Substitutions in a minibinder against a bacterial DUF6194 domain-containing protein

A loop tyrosine, lying against a phenylalanine and a methionine of the binder, marks this site on a bacterial DUF6194 domain-containing protein. Around it the target presents aromatic and aliphatic side chains, some acidic loop residues and a positively charged stretch of helix.

Target sequence: MSLQTIEQYIAEQLPNVTTLDHFGYRFFFYETDQVLPFTTIAASDNEYDKISNLDRDGVFRVNIGVSKDTYNKLFADIKTGWDYTELNRFMPHPDYAAQYFICVLNPEGEQLVKTIKFIEEAHLVAKNRFDRKQSAKMRKPE

Starting binder sequence: MTFEELSDKLIEELKQDMIRRGLYTEKEIEIAIEAAKQFLKENRDVDVSDEQNAHDFIAEFDFFSMYVMIKIEEEKKKQ

The 79-residue binder meets the target through its third helix. Binder Phe63 and Met66 touch that tyrosine, target Tyr96, while binder Asp56 and Glu60 form salt bridges with target Arg132 and Lys133, respectively. All structures and binding effects described here come from computation and await testing by experiment. Each design is made from the reference, meaning the best design so far, and is compared with it. Substitutions are always in the binder.

1. What does Glu73Leu, late in the third helix, do to the starting design? Result: Predicted affinity is much higher. The glutamate has no lasting contact with the target, whereas leucine rests against target Glu47 and Tyr48. Binder Arg21 also engages target Tyr48 and Asp95, although binder Tyr67 lets go of target Phe27 and Val35. Leucine probably helps by covering the tyrosine ring without placing a negative charge beside target Glu47. This design becomes the reference.

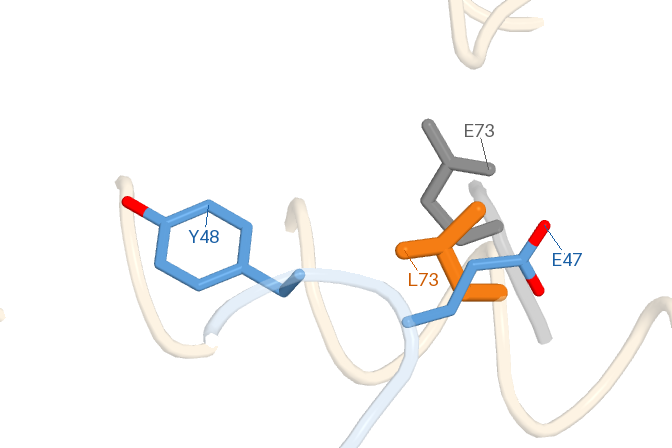
Glu73Leu beside target Glu47 and Tyr48, with the old side chain in gray, the new one in orange and the target's residues in blue. Throughout, dashed lines are the polar contacts of just the one model drawn; the text counts only contacts that most of the models share.

2. How do Gln52Ile and Phe63Tyr, both in the third helix, fare together? Result: The predicted effect is negative. Isoleucine touches target Arg132 just as glutamine does. Tyrosine at 63 stays against target Leu36 and Pro37 but loses the phenylalanine's contacts with target Tyr96 and Phe101. Its hydroxyl may be hard to fit into this largely nonpolar pocket, though either substitution could contribute to the decline.

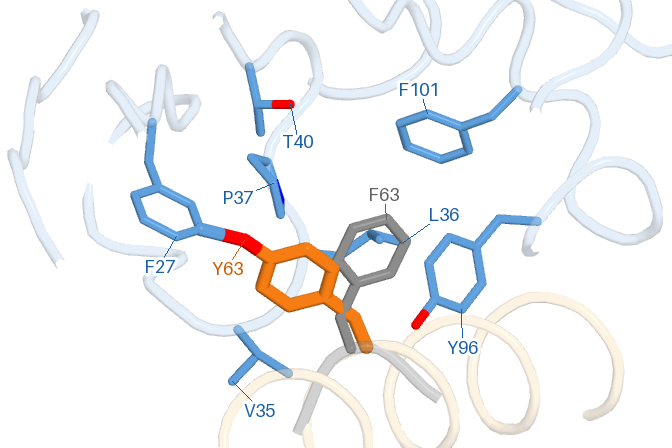
Phe63Tyr among target residues including Leu36, Pro37, Tyr96 and Phe101.

3. What happens with Arg21Met in the first helix? Result: Predicted affinity is lower. Arginine lies against target Tyr48, hydrogen-bonds to it and forms a salt bridge with target Asp95. Methionine is also long and flexible, but it finds no stable partner on the target. The missing charge and hydrogen-bond donors are the likely cause.

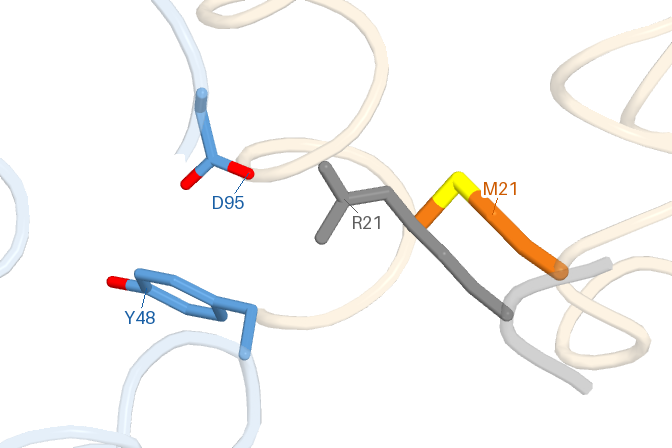
Arg21Met with target Tyr48 and Asp95.

4. What is the effect of Asp56Trp, early in the third helix? Result: It lowers predicted affinity. Tryptophan lies against target Arg129 and Arg132 but cannot reproduce the aspartate's salt bridge to Arg132. Binder Asp50 pairs with that arginine instead, while binder Gln52 loses touch with it. This basic patch appears to prefer a small acid at 56 to a large ring.

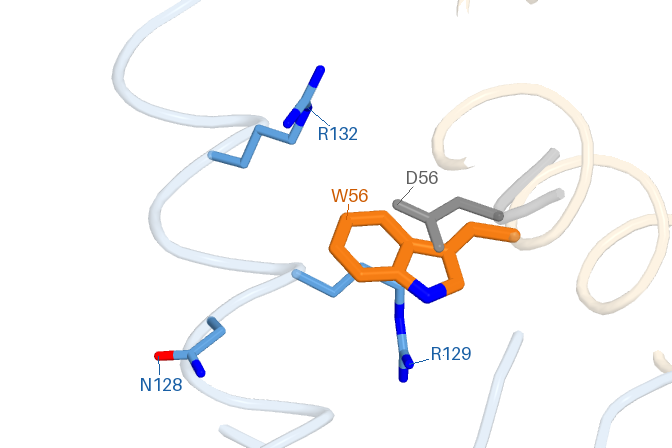
Asp56Trp near target Asn128, Arg129 and Arg132.

5. How does Leu73Gly compare with the reference? Result: Its predicted effect is negative. Without a side chain, position 73 leaves target Glu47 and only grazes target Tyr48. Binder Arg21 loses its hold on target Tyr48 and Asp95, and binder Tyr67 returns to its starting contacts. Lost packing is a plausible explanation, and glycine's flexibility may also weaken the helix.

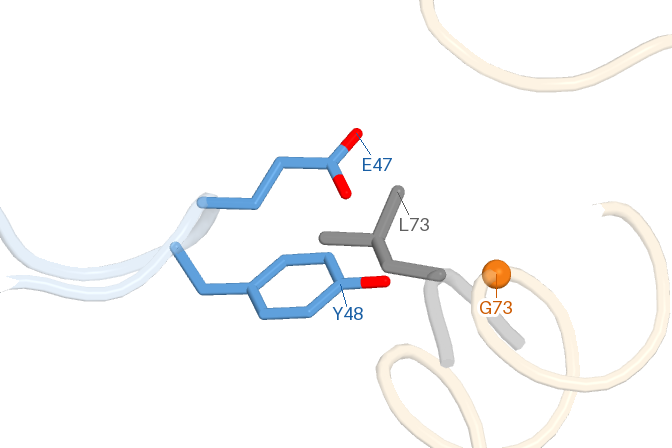
Leu73Gly next to target Glu47 and Tyr48.

6. What does Met66Trp do in the middle of the third helix? Result: The design has lower predicted affinity. Tryptophan keeps the methionine's contacts with target Phe27, Tyr48 and Tyr96 and also reaches target Tyr25. The contacts alone do not explain the decline, although the bulky double ring may sit awkwardly among these aromatic residues.

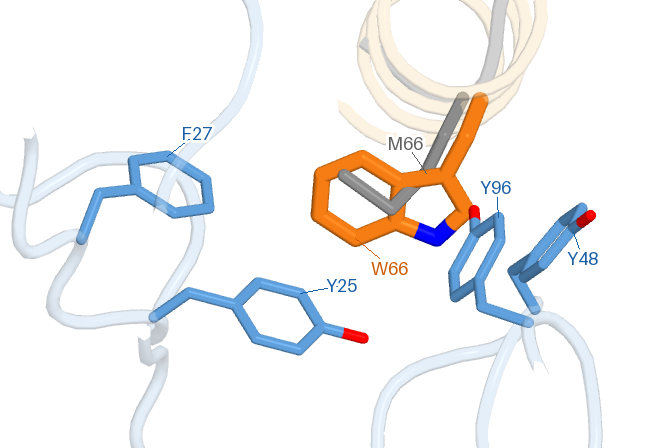
Met66Trp among target Tyr25, Phe27, Tyr48 and Tyr96.

7. What follows when Ala59Glu is paired with Leu73Tyr? Result: Predicted affinity is much lower. Glutamate, in the third helix, retains the alanine's contacts with target Leu36 and Gln99 and adds a salt bridge to target Arg129. Tyrosine still meets target Glu47 and Tyr48, but binder Arg21 parts from target Tyr48 and Asp95. Crowding at 59, displacement of the binder's arginine or both could outweigh the new charge pair.

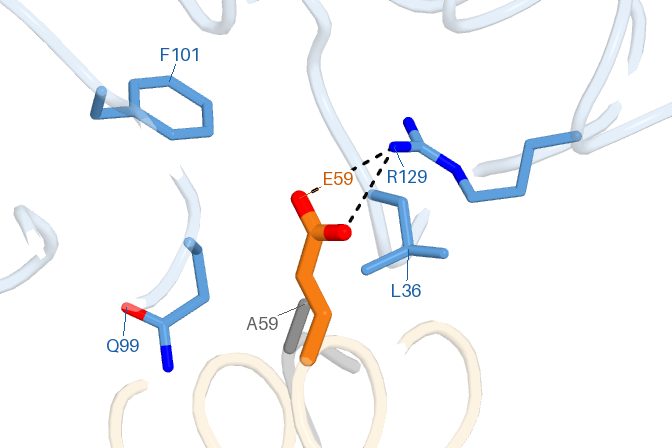
Ala59Glu with target Leu36, Gln99, Phe101 and Arg129.

8. How does the interface respond to Tyr67Arg in the third helix? Result: Predicted affinity is about the same. Tyrosine leans on target His22 and Phe23, whereas arginine lies against target Phe27 and hydrogen-bonds to the backbone of target Gln34. One set of interactions seems to make up for the other, and the reference keeps its tyrosine.

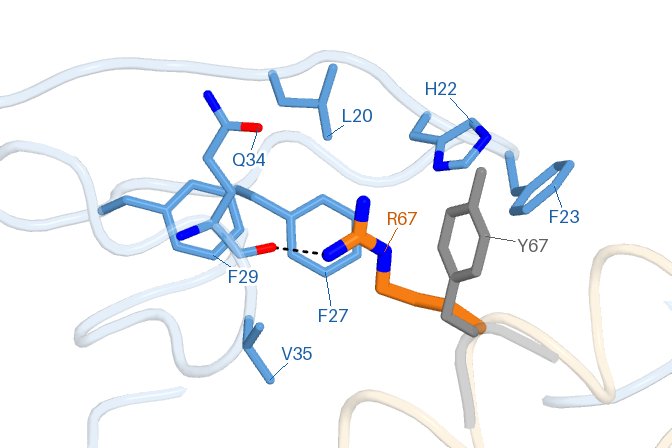
Tyr67Arg with target residues including His22, Phe23, Phe27 and Gln34.

9. What if Phe63Ile accompanies Tyr67Arg? Result: Together they have a negative predicted effect. Arginine again reaches target Phe27 and Gln34, now with a hydrogen bond to target His22 as well. Isoleucine keeps target Pro37 and Tyr96 but loses Leu36 and Phe101. Since Tyr67Arg alone changes little, the cost probably lies with Phe63Ile, whose shorter, branched side chain spans less of the pocket.

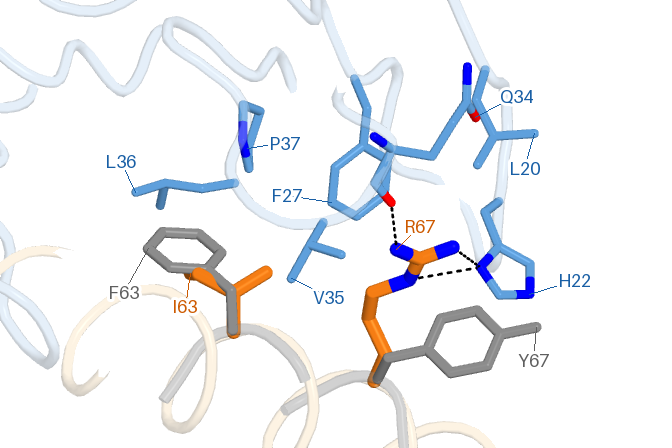
Phe63Ile and Tyr67Arg with target residues including His22, Phe27, Gln34, Leu36 and Pro37.

10. What comes of combining His55Met and Phe63Val? Result: The predicted effect is strongly negative. Histidine, early in the third helix, rests on target Gln99 and Tyr100, while methionine settles against neither. Valine retains only target Pro37 from the pocket that phenylalanine fills. Losing ring packing at both places may account for the large drop, but this design cannot separate their shares.

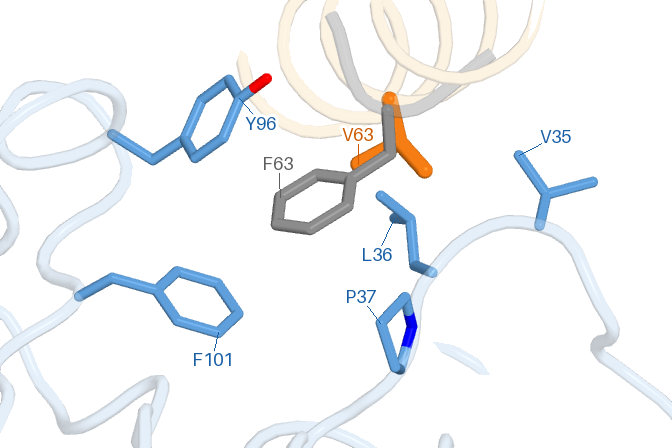
Phe63Val with target Val35, Leu36, Pro37, Tyr96 and Phe101.

11. How does a design with Arg21Asn and Lys71Trp compare? Result: Its predicted affinity is lower. Asparagine, short and neutral, gives up the arginine's interactions with target Tyr48 and Asp95. In the third helix, tryptophan merely brushes target Phe23, which the lysine lies against. The decline is consistent with that of Arg21Met, although Lys71Trp may add a cost of its own.

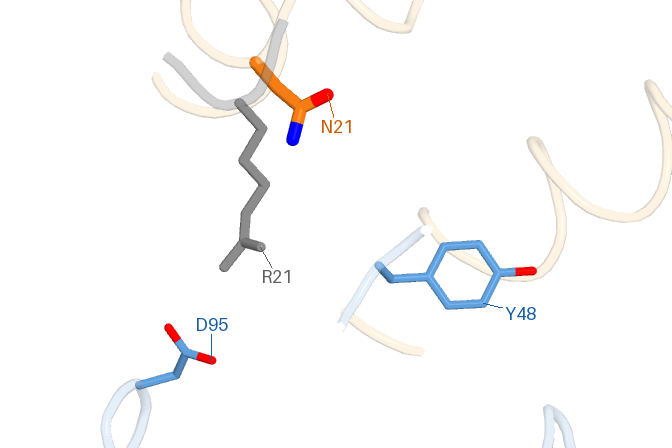
Arg21Asn beside target Tyr48 and Asp95.

12. What difference does Met66Phe make? Result: Predicted affinity is essentially unchanged. Like tryptophan, phenylalanine adds target Tyr25 to the existing contacts with target Phe27, Tyr48 and Tyr96. Its smaller ring may be easier to accommodate than tryptophan's, yet the extra reach brings no clear advantage. Methionine stays in the reference.

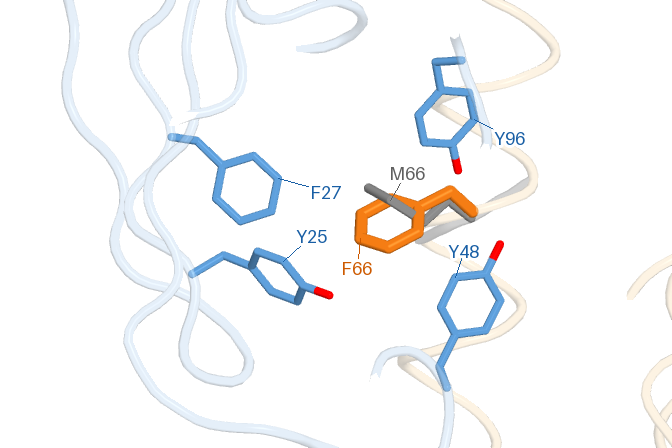
Met66Phe with target Tyr25, Phe27, Tyr48 and Tyr96.

13. What does His55Ile do on its own? Result: The substitution has a negative predicted effect. The histidine's contacts with target Gln99 and Tyr100 disappear, and isoleucine establishes nothing lasting in their place. Methionine loses the same contacts, which suggests that a flat ring fits this target loop better than an aliphatic chain.

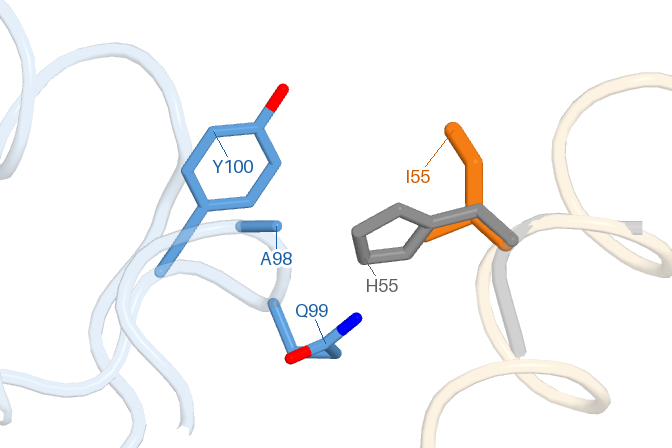
His55Ile near target Ala98, Gln99 and Tyr100.

14. Where do Gln52Lys and Phe63Trp take the design? Result: Predicted affinity is lower. Lysine stays against target Arg132, bringing a positive charge to an already basic patch. Tryptophan keeps all of the phenylalanine's partners and adds target Phe27 and Thr40, so lost contacts are not the explanation. Charge repulsion at 52 or an overfilled pocket at 63 could be responsible.

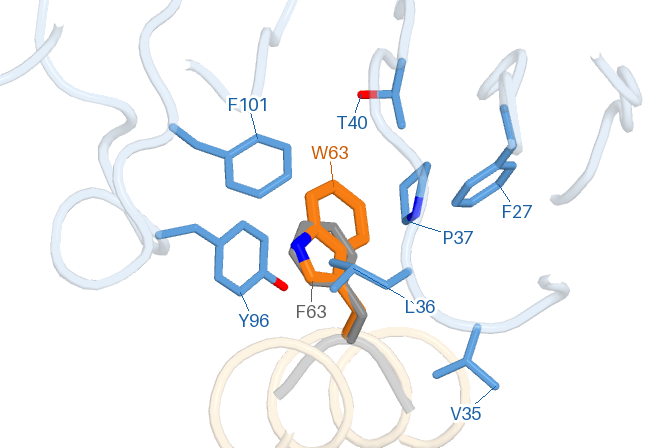
Phe63Trp among target residues including Phe27, Leu36, Pro37, Thr40, Tyr96 and Phe101.

15. What is the joint effect of His55Phe and Asp62Ala? Result: The predicted effect is positive. Phenylalanine preserves the ring contacts with target Gln99 and Tyr100. Alanine, midway along the third helix, still touches target Tyr96 but lacks the aspartate's hydrogen bond to target Gln99. A more hydrophobic ring may pack better, or removing the acid may ease the cost of shedding water, but neither substitution is tested alone. Both are carried forward in the new reference.

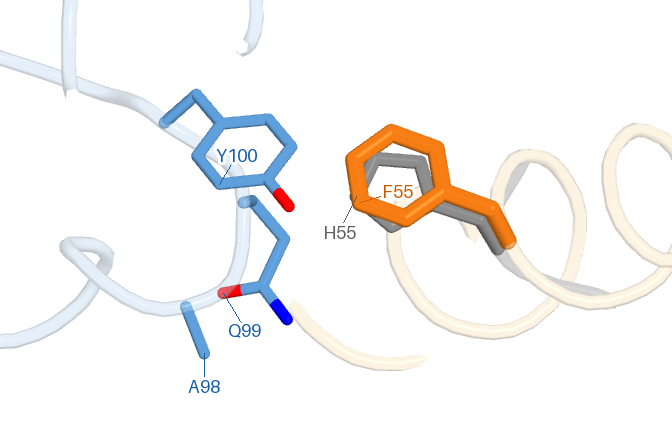
His55Phe beside target Ala98, Gln99 and Tyr100.

16. How does Leu73Arg affect this reference? Result: Predicted affinity is lower with arginine. It keeps contact with target Glu47 and Tyr48 and forms a salt bridge to that glutamate, as does binder Lys77. However, binder Arg21 is disengaged from target Tyr48 and Asp95, as in the designs with glutamate, glycine or tyrosine at 73. The new charge pairs seem to be worth less than the arrangement that leucine supports.

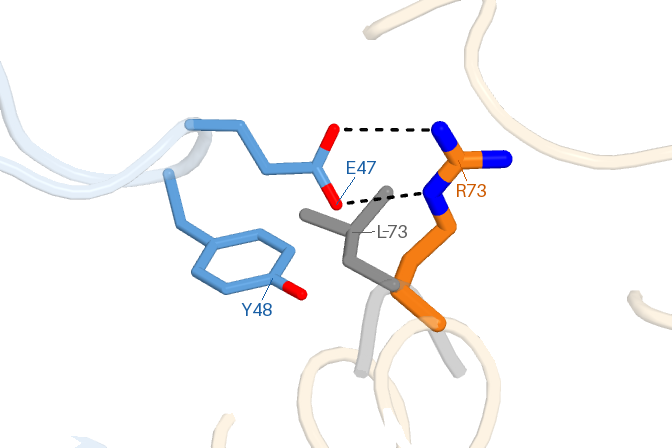
Leu73Arg with target Glu47 and Tyr48.

17. What happens with Met69Phe in the third helix? Result: The predicted effect is roughly neutral. Both side chains rest against target Tyr48, and the ring finds no additional partner. Either nonpolar residue appears adequate here, so the reference is unchanged.

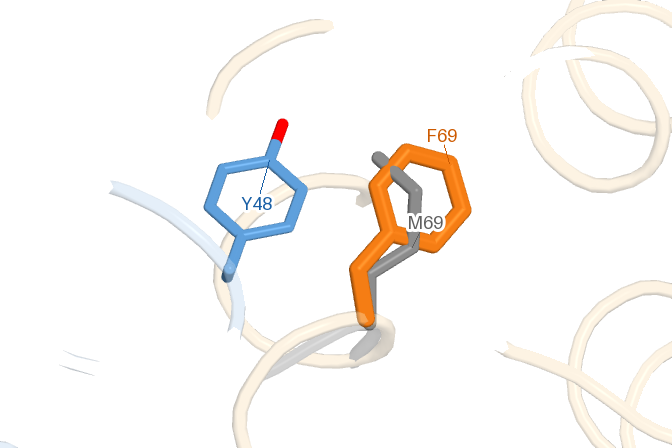
Met69Phe next to target Tyr48.

18. What is the consequence of Phe63Lys? Result: Predicted affinity is far lower. Lysine abandons the pocket formed by target Leu36, Pro37, Tyr96 and Phe101. It lies instead along target Gln34 and Val35, hydrogen-bonding to the glutamine's backbone, and nearby binder Ala59 and Glu60 lose some packing. A charged, flexible chain is probably a poor match for this hydrophobic pocket, and the new hydrogen bond does not appear to compensate for leaving it.

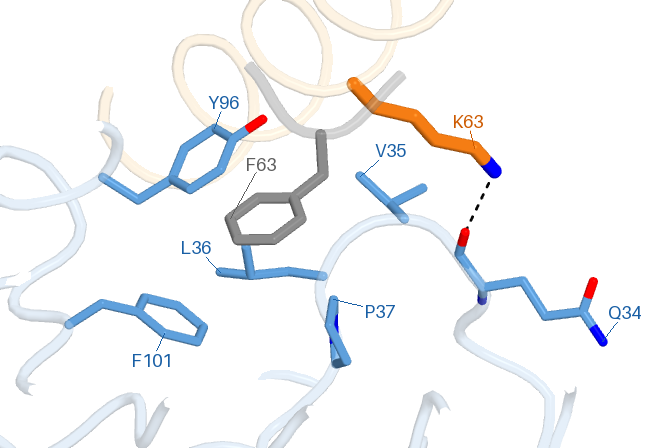
Phe63Lys with target Gln34, Val35, Leu36, Pro37, Tyr96 and Phe101.

19. What do Glu60Ser and Phe64Tyr do together in the third helix? Result: Predicted affinity stays about level. Serine only skims target Val35 and Leu36 and loses the glutamate's salt bridge to target Lys133, but it also removes a negative charge near target Asp33. These effects may cancel. Either ring at 64 makes only glancing contact with target Val35. Neither substitution is kept.

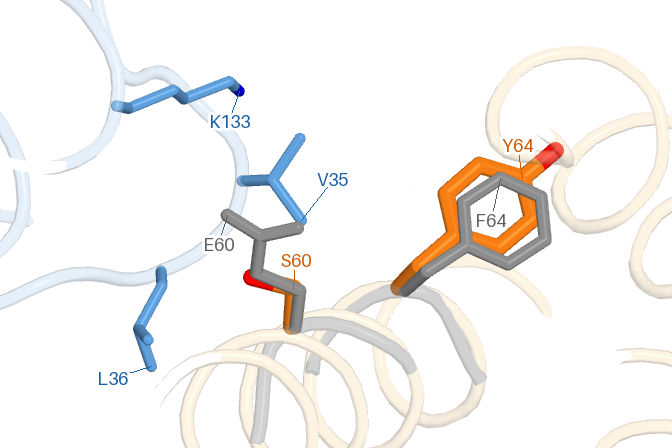
Glu60Ser and Phe64Tyr near target Val35, Leu36 and Lys133.

The best of the series is design 15, which carries His55Phe, Asp62Ala and Glu73Leu. Its predicted affinity is much higher than that of the starting design, and its interface is modelled with confidence.

Final binder sequence: MTFEELSDKLIEELKQDMIRRGLYTEKEIEIAIEAAKQFLKENRDVDVSDEQNAFDFIAEFAFFSMYVMIKILEEKKKQ

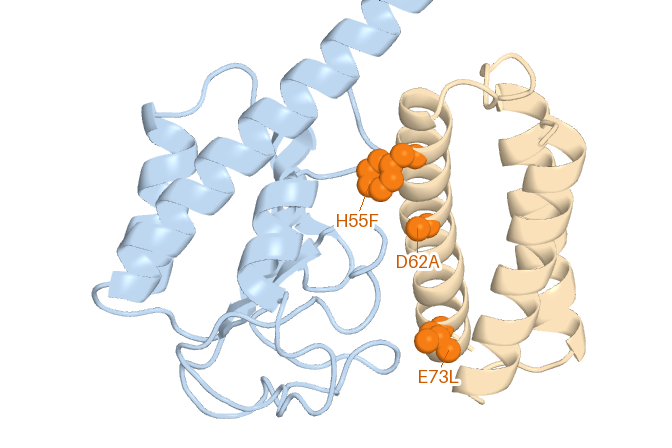
The whole final complex, with the target in pale blue, the binder in pale orange and the side chains that differ from the start as orange spheres.

Against this target, the predictions favor a helix with closely fitted nonpolar side chains, supported by well-placed charges. At binder position 63 they favor phenylalanine, which spans target Leu36, Pro37, Tyr96 and Phe101. Lysine there is very costly, and designs with tyrosine, tryptophan, isoleucine or valine also fall behind, though each carries a second substitution. At 73 they favor leucine against target Glu47 and Tyr48, together with binder Arg21 linking target Tyr48 and Asp95.

Elsewhere on the binder, the predictions favor a ring at 55, best seen as phenylalanine paired with alanine at 62, and aspartate at 56 facing target Arg132. Positions 66 and 69 each accept methionine or phenylalanine, and 67 accepts tyrosine or arginine. They weigh against tryptophan at 56 or 66, isoleucine at 55, and substitutions that detach binder Arg21 from its partners, even when a new salt bridge forms elsewhere.